The target is a DUF306 domain-containing protein from Paracoccus.

Target sequence: MRKLILALTLGLAACGAESDETAQIAGEYTLIAVEGVEVSGQPTLRIAEDGAVSGQGPCNLFTGQNRAALPALDLGALATTRRACLQEGGEHAFFQALGAVREARREGDELVMTGPDVTIRWRAATQ

Starting minibinder sequence: GDISFELRGNFTEEDLKTLEKVLKRVMRELERDLSGSREERRELRRYLRELYREFRKAVREYRRNQ

Predicted complex (target, then binder):
């Protein structure tokens, strides 16, 4: 009667899927677009597996911690530098958009962040 | 240069401690990953020390205003 052993092994595989999703989202990115916002420069973003974030905005550097579990996002508490900028370049709107996104989804070599009335697209820096 | 920090949003004390840990890690990674001359590395270290000093000033200011 060897049929009873196979049913117990399937329940343990589900625990690994959550860490795979974090690994797919963690990485380095360059901005493709903030929907409906003109953004100058080449903003960058790094997401660590533990949710630490950092990067370059249109002018200033930023750093913080995702206050939710990936793929959920809470980026509403950031430290930014405050250097003199020759052009603002959409920076205020860029940080507003980062504070408004609520979920990340990896789509191939892109990361898509969405929230109410906001979408940000990033390209993976390492292809 | 003339760099200061701004704390955007609402931070708990735990958030401030986490933010400091994240900043220190980013600074260490920048130093480790910079492929440059000895002079460029020295300039980076000087910049990063200034950045960290300004960060701590911003945190003190944030706490005072709470």
């Amino acid at each position: 009667m060897r049929k009873l052993i196979l049913a117990l092994t399937l329940g343990l595989a589900a625990c690994g899927a959550e860490s795979d999703e974090t690994a797919q989202i963690a990485g380095e990115y360059t901005l493709i677009a903030v929907e409906g916002v003109e953004v100058s420069g080449q903003p960058t973003l790094r997401i660590a597996e533990d949710g630490a974030v950092s990067g370059q905005g249109p002018c200033n550097l930023f750093t913080g911690q995702n206050r939710a579990a990936l793929p959920a996002l809470d980026l509403g508490a950031l430290a930014t530098t405050r250097r003199a900028c020759l052009q603002e370049g959409g920076e205020h709107a860029f940080f507003q958009a980062l504070g408004a996104v609520r979920e990340a989804r990896r789509e191939g070599d892109e990361l898509v962040m969405t929230g109410p009335d906001v979408t940000i697209r990033w390209r993976a820096a390492t292809q | 240069g003339d760099i200061s920090f701004e704390l955007r949003g609402n931070f708990t004390e735990e958030d401030l401690k986490t933010l400091e840990k994240v900043l220190k890690r980013v600074m260490r990674e920048l130093e480790r990953d910079l492929s440059g001359s000895r002079e460029e590395r020295r300039e980076l270290r000087r910049y990063l020390r200034e950045l960290y000093r300004e960060f701590r000033k911003a945190v003190r200011e944030y706490r005072r205003n709470q």

All structures and outcomes here are computed predictions, untested by experiment.

## Trial 1: L19R/R25K/L51T

For L19R/R25K/L51T, the predicted binding verdict is strongly unfavorable. In the starting binder, Leu19 on the first helix rests against target Thr63 and Ala79, Arg25 forms a salt bridge with target Asp50, and Leu51 on the second helix grazes target Thr81. The variant cannot be placed reliably. Burying a charge at position 19 is a plausible cause, though untested alone.

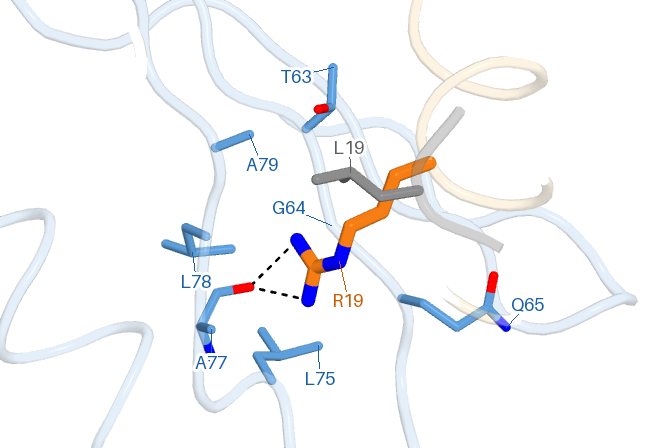
L19R near target Thr63 and Ala79, with the old side chain gray, the new one orange and target residues blue. The close-ups each come from a single predicted structure, whose polar contacts are dashed; a bond that most other predictions lack is treated as absent in the text.

## Trial 2: F5P/F11Y/Y47F

If F5P/F11Y/Y47F is made, binding is likely to be much poorer. Binder Phe5 originally covers target Ala79, Thr80 and Thr81, loop residue Phe11 meets target Ala77 and Leu78, and Tyr47 brushes target Leu61. No dependable binding geometry emerges. Proline may distort the binder's strand, which pairs with the target through backbone hydrogen bonds, but the other mutations could contribute.

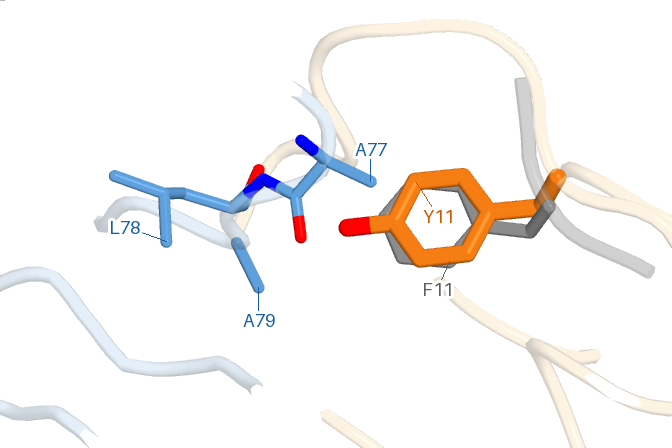
F11Y beside target Ala77, Leu78 and Ala79.

## Trial 3: R8I/L23F

For the R8I/L23F variant, predicted affinity rises. On the binder's strand, Ile8 keeps the backbone hydrogen bond to target Leu78 and the contact with Phe95, while losing Thr80. On the first helix, Phe23 presses against target Thr63, which leucine only skimmed. Binder Glu6 also gains a salt bridge to target Arg82, and binder Phe55 reaches target Ala79. Better nonpolar packing may explain the gain. Both mutations enter the running best.

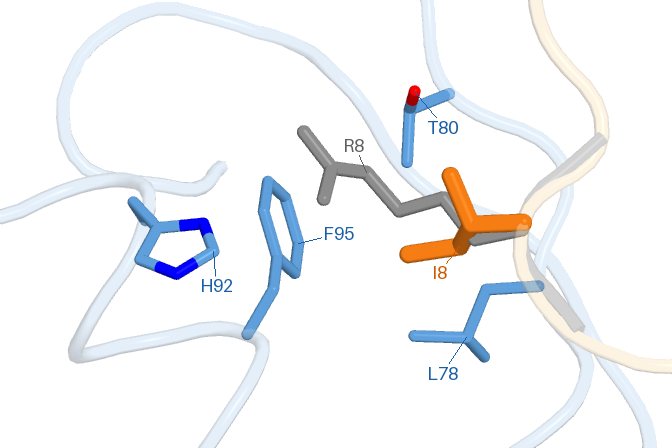
R8I near target Leu78, Thr80 and Phe95.

## Trial 4: D15F/E29I

D15F/E29I yields a far looser binder in the model. Two salt bridges disappear from the first helix: Asp15 to target Arg67, and Glu29 to target Arg46. Phe15 lies against target Gln65, Arg67 and Ala77, while Ile29 hardly reaches Arg46. Binder Leu19 shifts from target Ala79 to Gly64. The added nonpolar contact apparently fails to repay the lost charge pairing and altered packing.

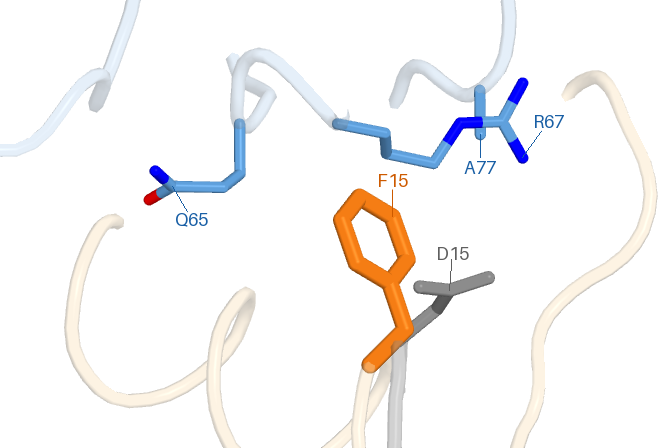
D15F among target Gln65, Arg67 and Ala77.

## Trial 5: F5S/V22L/L51Q

The predicted effect of F5S/V22L/L51Q on target engagement is a steep reduction. The mutations remove the binder's ring over target Ala79 to Thr81, enlarge the valine facing target Ala52, and make position 51 polar. The model finds no convincing complex. As in trial 1, Leu51 gives way to a polar residue, which might weaken the binder's own core, but the causes cannot be separated.

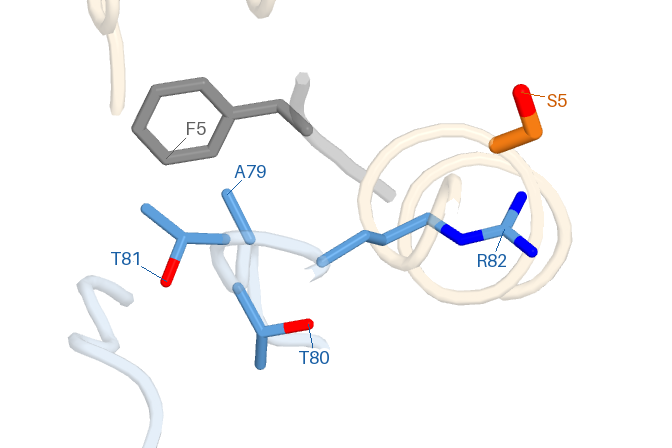
F5S near target Ala79 to Arg82, with the variant laid onto the earlier design's pose.

## Trial 6: E29K

What E29K produces is essentially unaltered predicted binding. Binder Glu29 loses its salt bridge to target Arg46, and the lysine simply lies alongside the arginine. Tolerance of a charge reversal suggests that this bridge contributes little, which casts suspicion on D15F in trial 4. The running best retains Glu29.

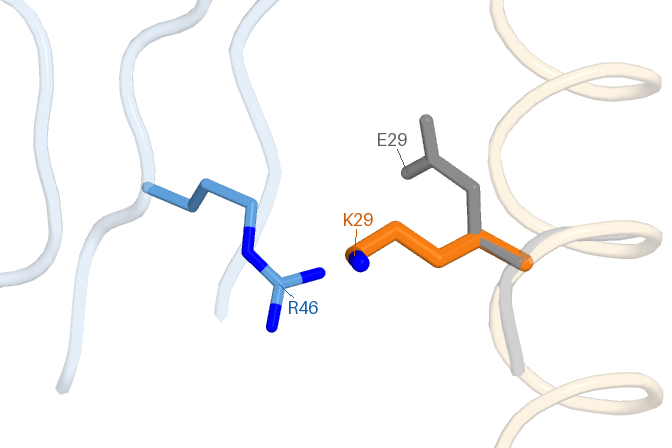
E29K beside target Arg46, with the old binder laid onto the new pose.

## Trial 7: F5M

Looking at F5M, the computed binding verdict is favorable. Binder Met5 touches the same target residues as phenylalanine did, Ala79, Thr80 and Thr81, so the contacts alone do not explain the gain. A flexible, unbranched chain may settle against this strand more easily than a rigid ring. Met5 is carried forward.

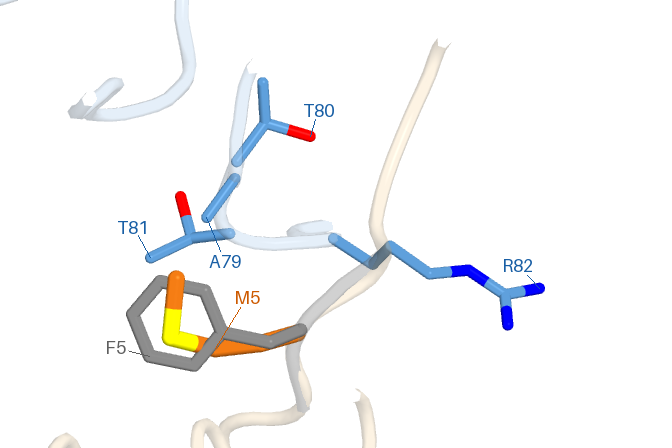
F5M against target Ala79, Thr80 and Thr81.

## Trial 8: V22A

If V22A is made, binding is expected to be poorer. In the running best, binder Val22 nestles against target Ala52 and Gln65. Alanine makes only glancing contact with these and with Thr63 and Gly64, while binder Leu19 picks up Gly64. Removing valine's methyl groups probably leaves this part of the helix underpacked against the target's sheet.

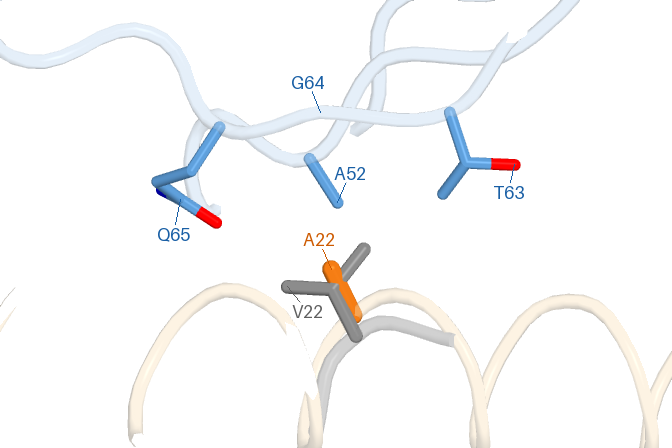
V22A facing target Ala52, Thr63, Gly64 and Gln65.

## Trial 9: L30Y/D33E/L34F

For the L30Y/D33E/L34F variant, modelled affinity rises. None of the original residues, at the end of the binder's first helix and in the following loop, holds a lasting target contact. Now Tyr30 skims target Ser54, Gly55 and Leu61, and Glu33 forms a salt bridge with target Arg46; Phe34 makes no regular contact. Glutamate's extra reach is a plausible contributor, though not isolated. All three mutations join the running best.

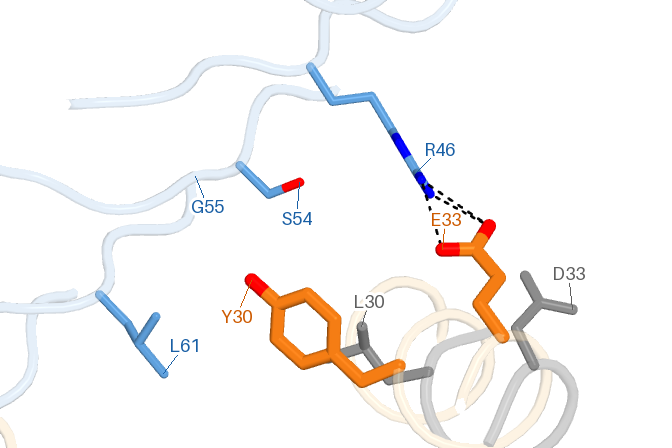
D33E and L30Y near target Arg46, Ser54, Gly55 and Leu61.

## Trial 10: M5L/L51F

M5L/L51F, applied to this binder, is predicted to loosen binding. Leu5 keeps target Thr80 but loses methionine's contacts with Ala79 and Thr81, and binder Leu7 also leaves Ala79. Phe51 bears on Thr81 more fully than leucine did. The branched leucine or the added ring may disturb how the binder's strand sits.

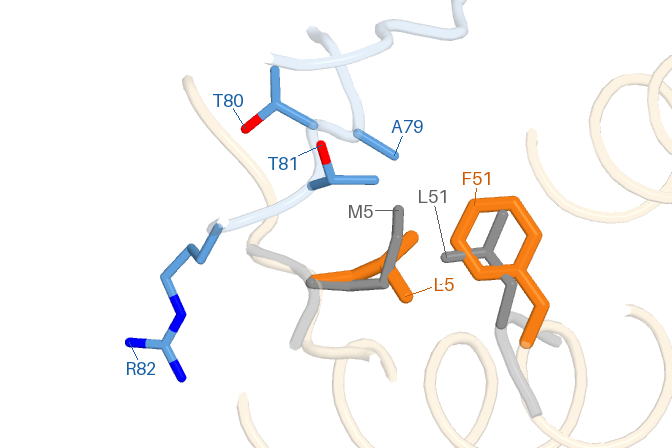
M5L and L51F around target Ala79 to Arg82.

## Trial 11: E6W

With E6W, predicted target engagement is comparable to the running best. Binder position 6 keeps its backbone hydrogen bond to target Thr80 and its contact with Arg82. Tryptophan gives up the Arg82 salt bridge but adds packing and hydrogen bonding with Thr80, in what seems an even exchange. Glu6 stays.

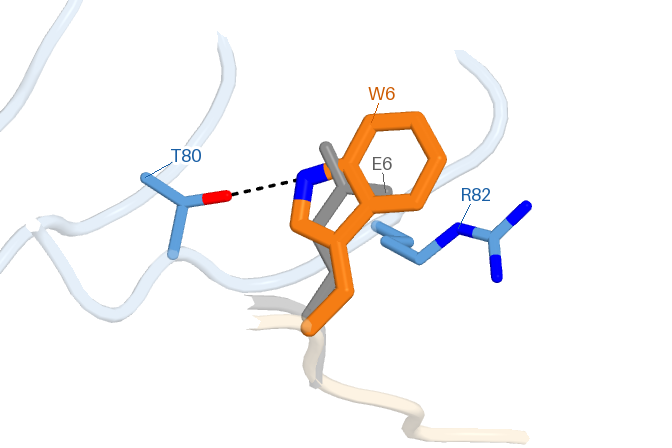
E6W beside target Thr80 and Arg82.

## Trial 12: F23V

What F23V produces in the model is about the same binding. Binder Val23 still meets target Thr63, and binder Leu51 now rests on target Thr81. An aromatic ring therefore seems unnecessary at position 23, although the running best keeps it.

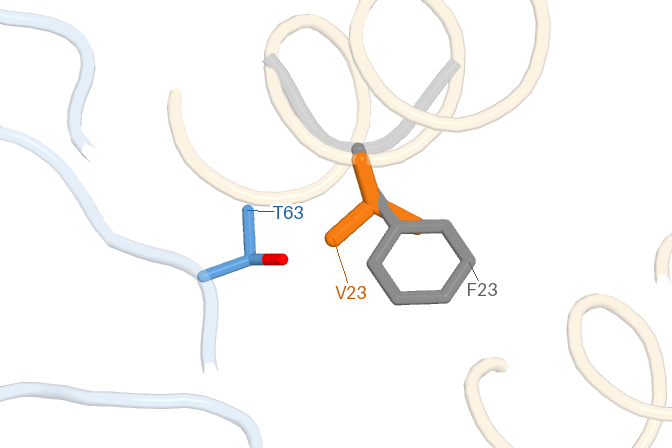
F23V next to target Thr63.

## Trial 13: I8A

Looking at I8A, the predicted binding verdict is neutral. Binder Ile8, which by now touches both target Thr80 and Phe95, loses those contacts as alanine, while the backbone hydrogen bond to target Leu78 survives. This position appears to work mainly through its backbone. Ile8 is retained.

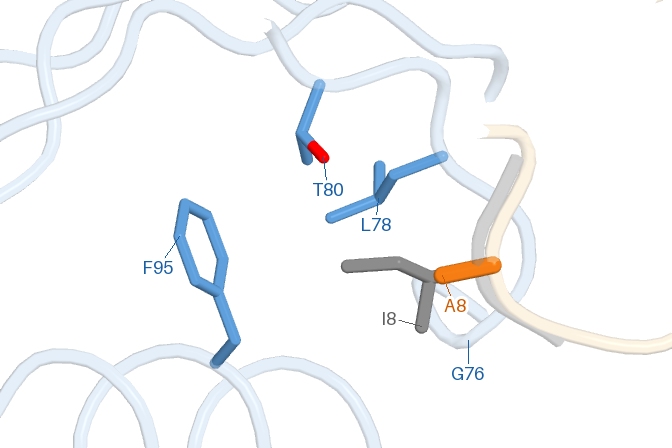
I8A near target Leu78, Thr80 and Phe95.

## Trial 14: D15E/F55Y

If D15E/F55Y is made, binding is likely to be comparable. Binder Glu15 preserves the salt bridge to target Arg67 and also lies against that side chain. On the second helix, Tyr55 meets target Ala79 as phenylalanine did. Both mutations conserve the existing chemistry, and neither is adopted.

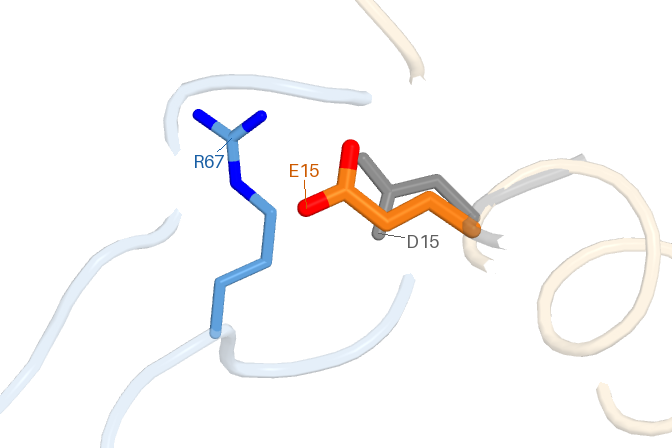
D15E beside target Arg67, with the old binder laid onto the new pose.

## Trial 15: L7I/D15Y/Y30S

For the L7I/D15Y/Y30S variant, predicted affinity falls sharply. Binder Ile7 still touches target Ala79, while Ser30 loses tyrosine's light contacts. Tyr15 hydrogen-bonds to the backbone of target Gln65 and Ala77 and lies against Arg67, but the salt bridge is gone. Binder Leu19 again moves from target Ala79 to Gly64. The echo of trial 4 implicates an aromatic residue at position 15, without proving it responsible.

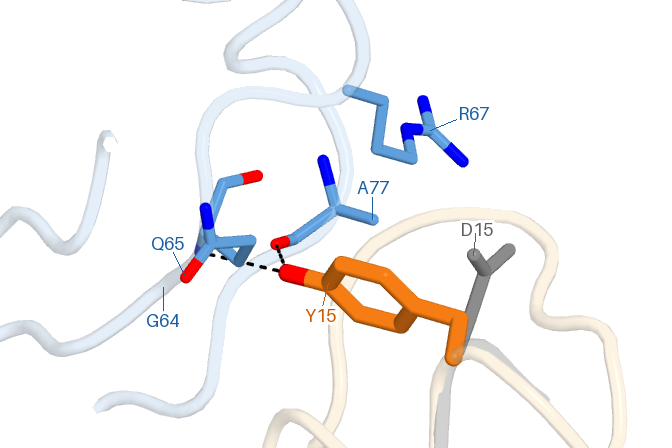
D15Y among target Gln65, Arg67 and Ala77.

## Trial 16: Y30R

Y30R yields a binder predicted to be roughly equivalent to the running best. Arg30 leans on target Leu61, replacing tyrosine's faint contacts with Ser54, Gly55 and Leu61. Arginine's long hydrocarbon stem may substitute adequately for the ring. Tyr30 remains in place.

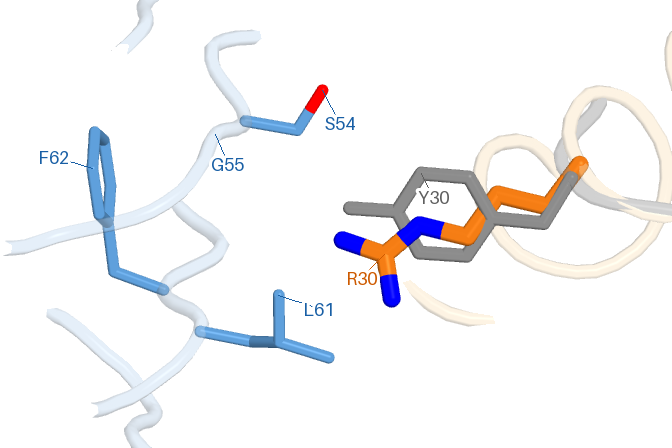
Y30R near target Ser54, Gly55 and Leu61.

## Trial 17: M5A/E6D

M5A/E6D leaves computed target engagement about level. Binder Ala5 only grazes target Thr80, Thr81 and Arg82. Asp6 keeps the backbone hydrogen bond to Thr80 but loses both packing and charge pairing with Arg82. Meanwhile, binder Phe23 gains target Ala79 and binder Leu51 gains target Thr81, so the helices may compensate for the smaller strand residues. Neither mutation is kept.

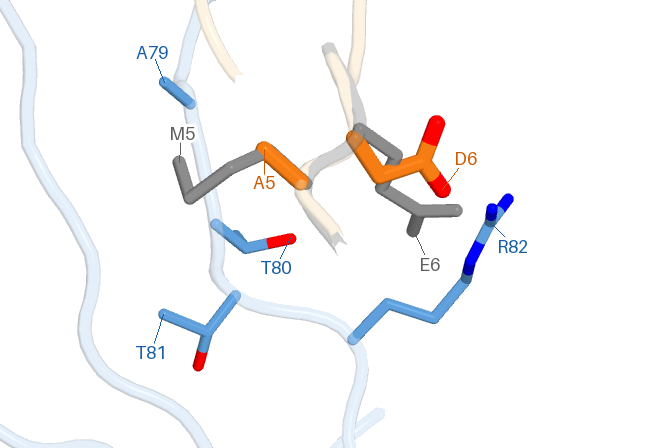
E6D and M5A along target Ala79 to Arg82.

## Trial 18: E6F/G9Y

What E6F/G9Y produces is much weaker predicted binding. Binder Phe6 retains the backbone bond to target Thr80 and contact with Arg82, without the salt bridge. Tyr9 covers target Gly76 and Ala77, where glycine only brushed Gly76, and binder Phe55 leaves target Ala79. Since position 6 tolerates tryptophan, G9Y is the likelier cause: the loop may need glycine's conformational freedom.

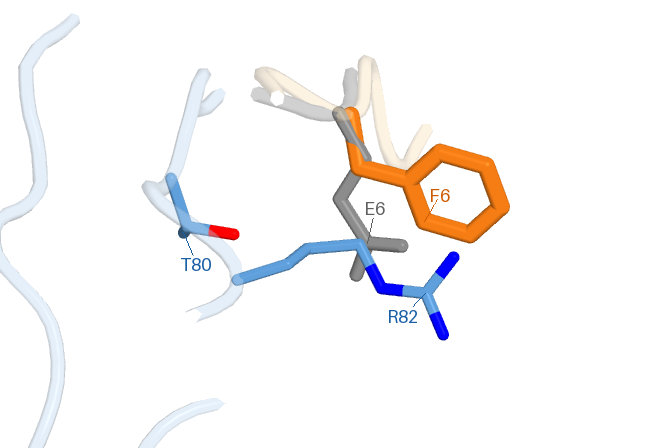
E6F beside target Thr80 and Arg82.

## Trial 19: M5F/I8R/F34Y

Looking at M5F/I8R/F34Y, the modelled binding verdict is unfavorable. Binder Phe5 and Arg8, both starting residues, contact the same target residues as Met5 and Ile8, and Tyr34, like phenylalanine, has no persistent target contact. Binder Leu7 loses target Ala79. The decline agrees with methionine's advantage in trial 7, though the other mutations may share in it.

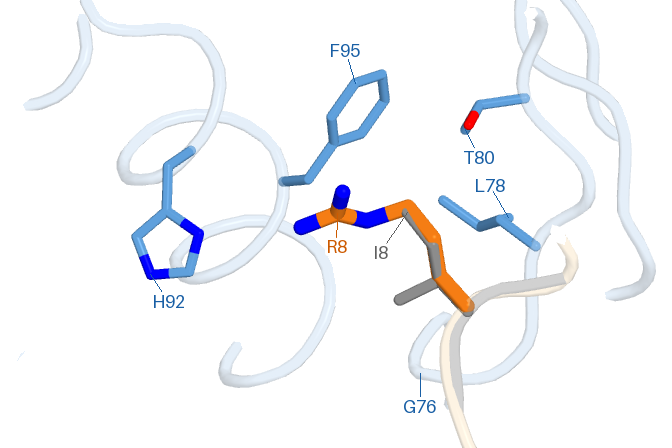
I8R near target Leu78, Thr80 and Phe95.

## The resulting design

The best design is that of trial 9, carrying F5M/R8I/L23F/L30Y/D33E/L34F. It is predicted to bind far better than the starting binder, with a confidently modelled interface.

Final sequence: GDISMELIGNFTEEDLKTLEKVFKRVMREYEREFSGSREERRELRRYLRELYREFRKAVREYRRNQ

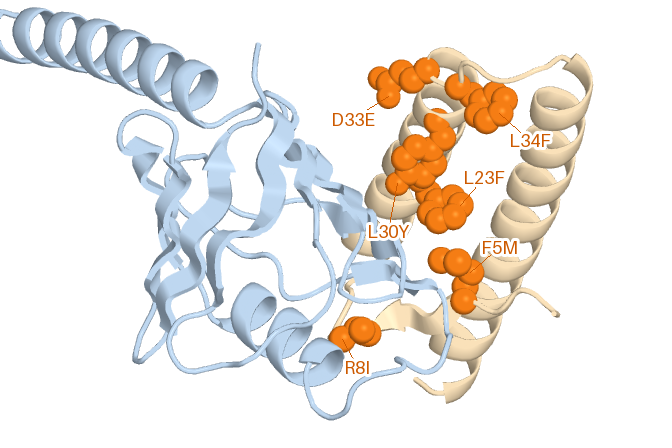
The final complex, with the target pale blue, the binder pale orange and side chains that differ from the start as orange spheres.

The predictions favor a binder strand whose positions 4, 6 and 8 make backbone hydrogen bonds with target Arg82, Thr80 and Leu78. Side chains at 6 and 8 can vary considerably. At position 5, methionine outperforms phenylalanine, although alanine is tolerated alongside E6D. Target Ala79 anchors a nonpolar cluster of binder Met5, Leu7, Leu19 and Phe55, and several poorer variants lose part of this packing.

Along the binder's first helix, the predictions favor an acidic residue at 15 for target Arg67, valine over alanine at 22 for target Ala52, and a nonpolar residue at 23 for target Thr63. The best design also pairs Arg25 with target Asp50 and Glu33 with target Arg46, though neither is tested alone; the Glu29 bridge appears dispensable.

The changes to avoid, inferred from combined mutations, are an aromatic residue at 15, a charge at 19, proline or serine at 5, a bulky replacement for Gly9 and a polar residue at 51. In these models, added contact does not reliably help when it displaces existing packing or a well-placed charge.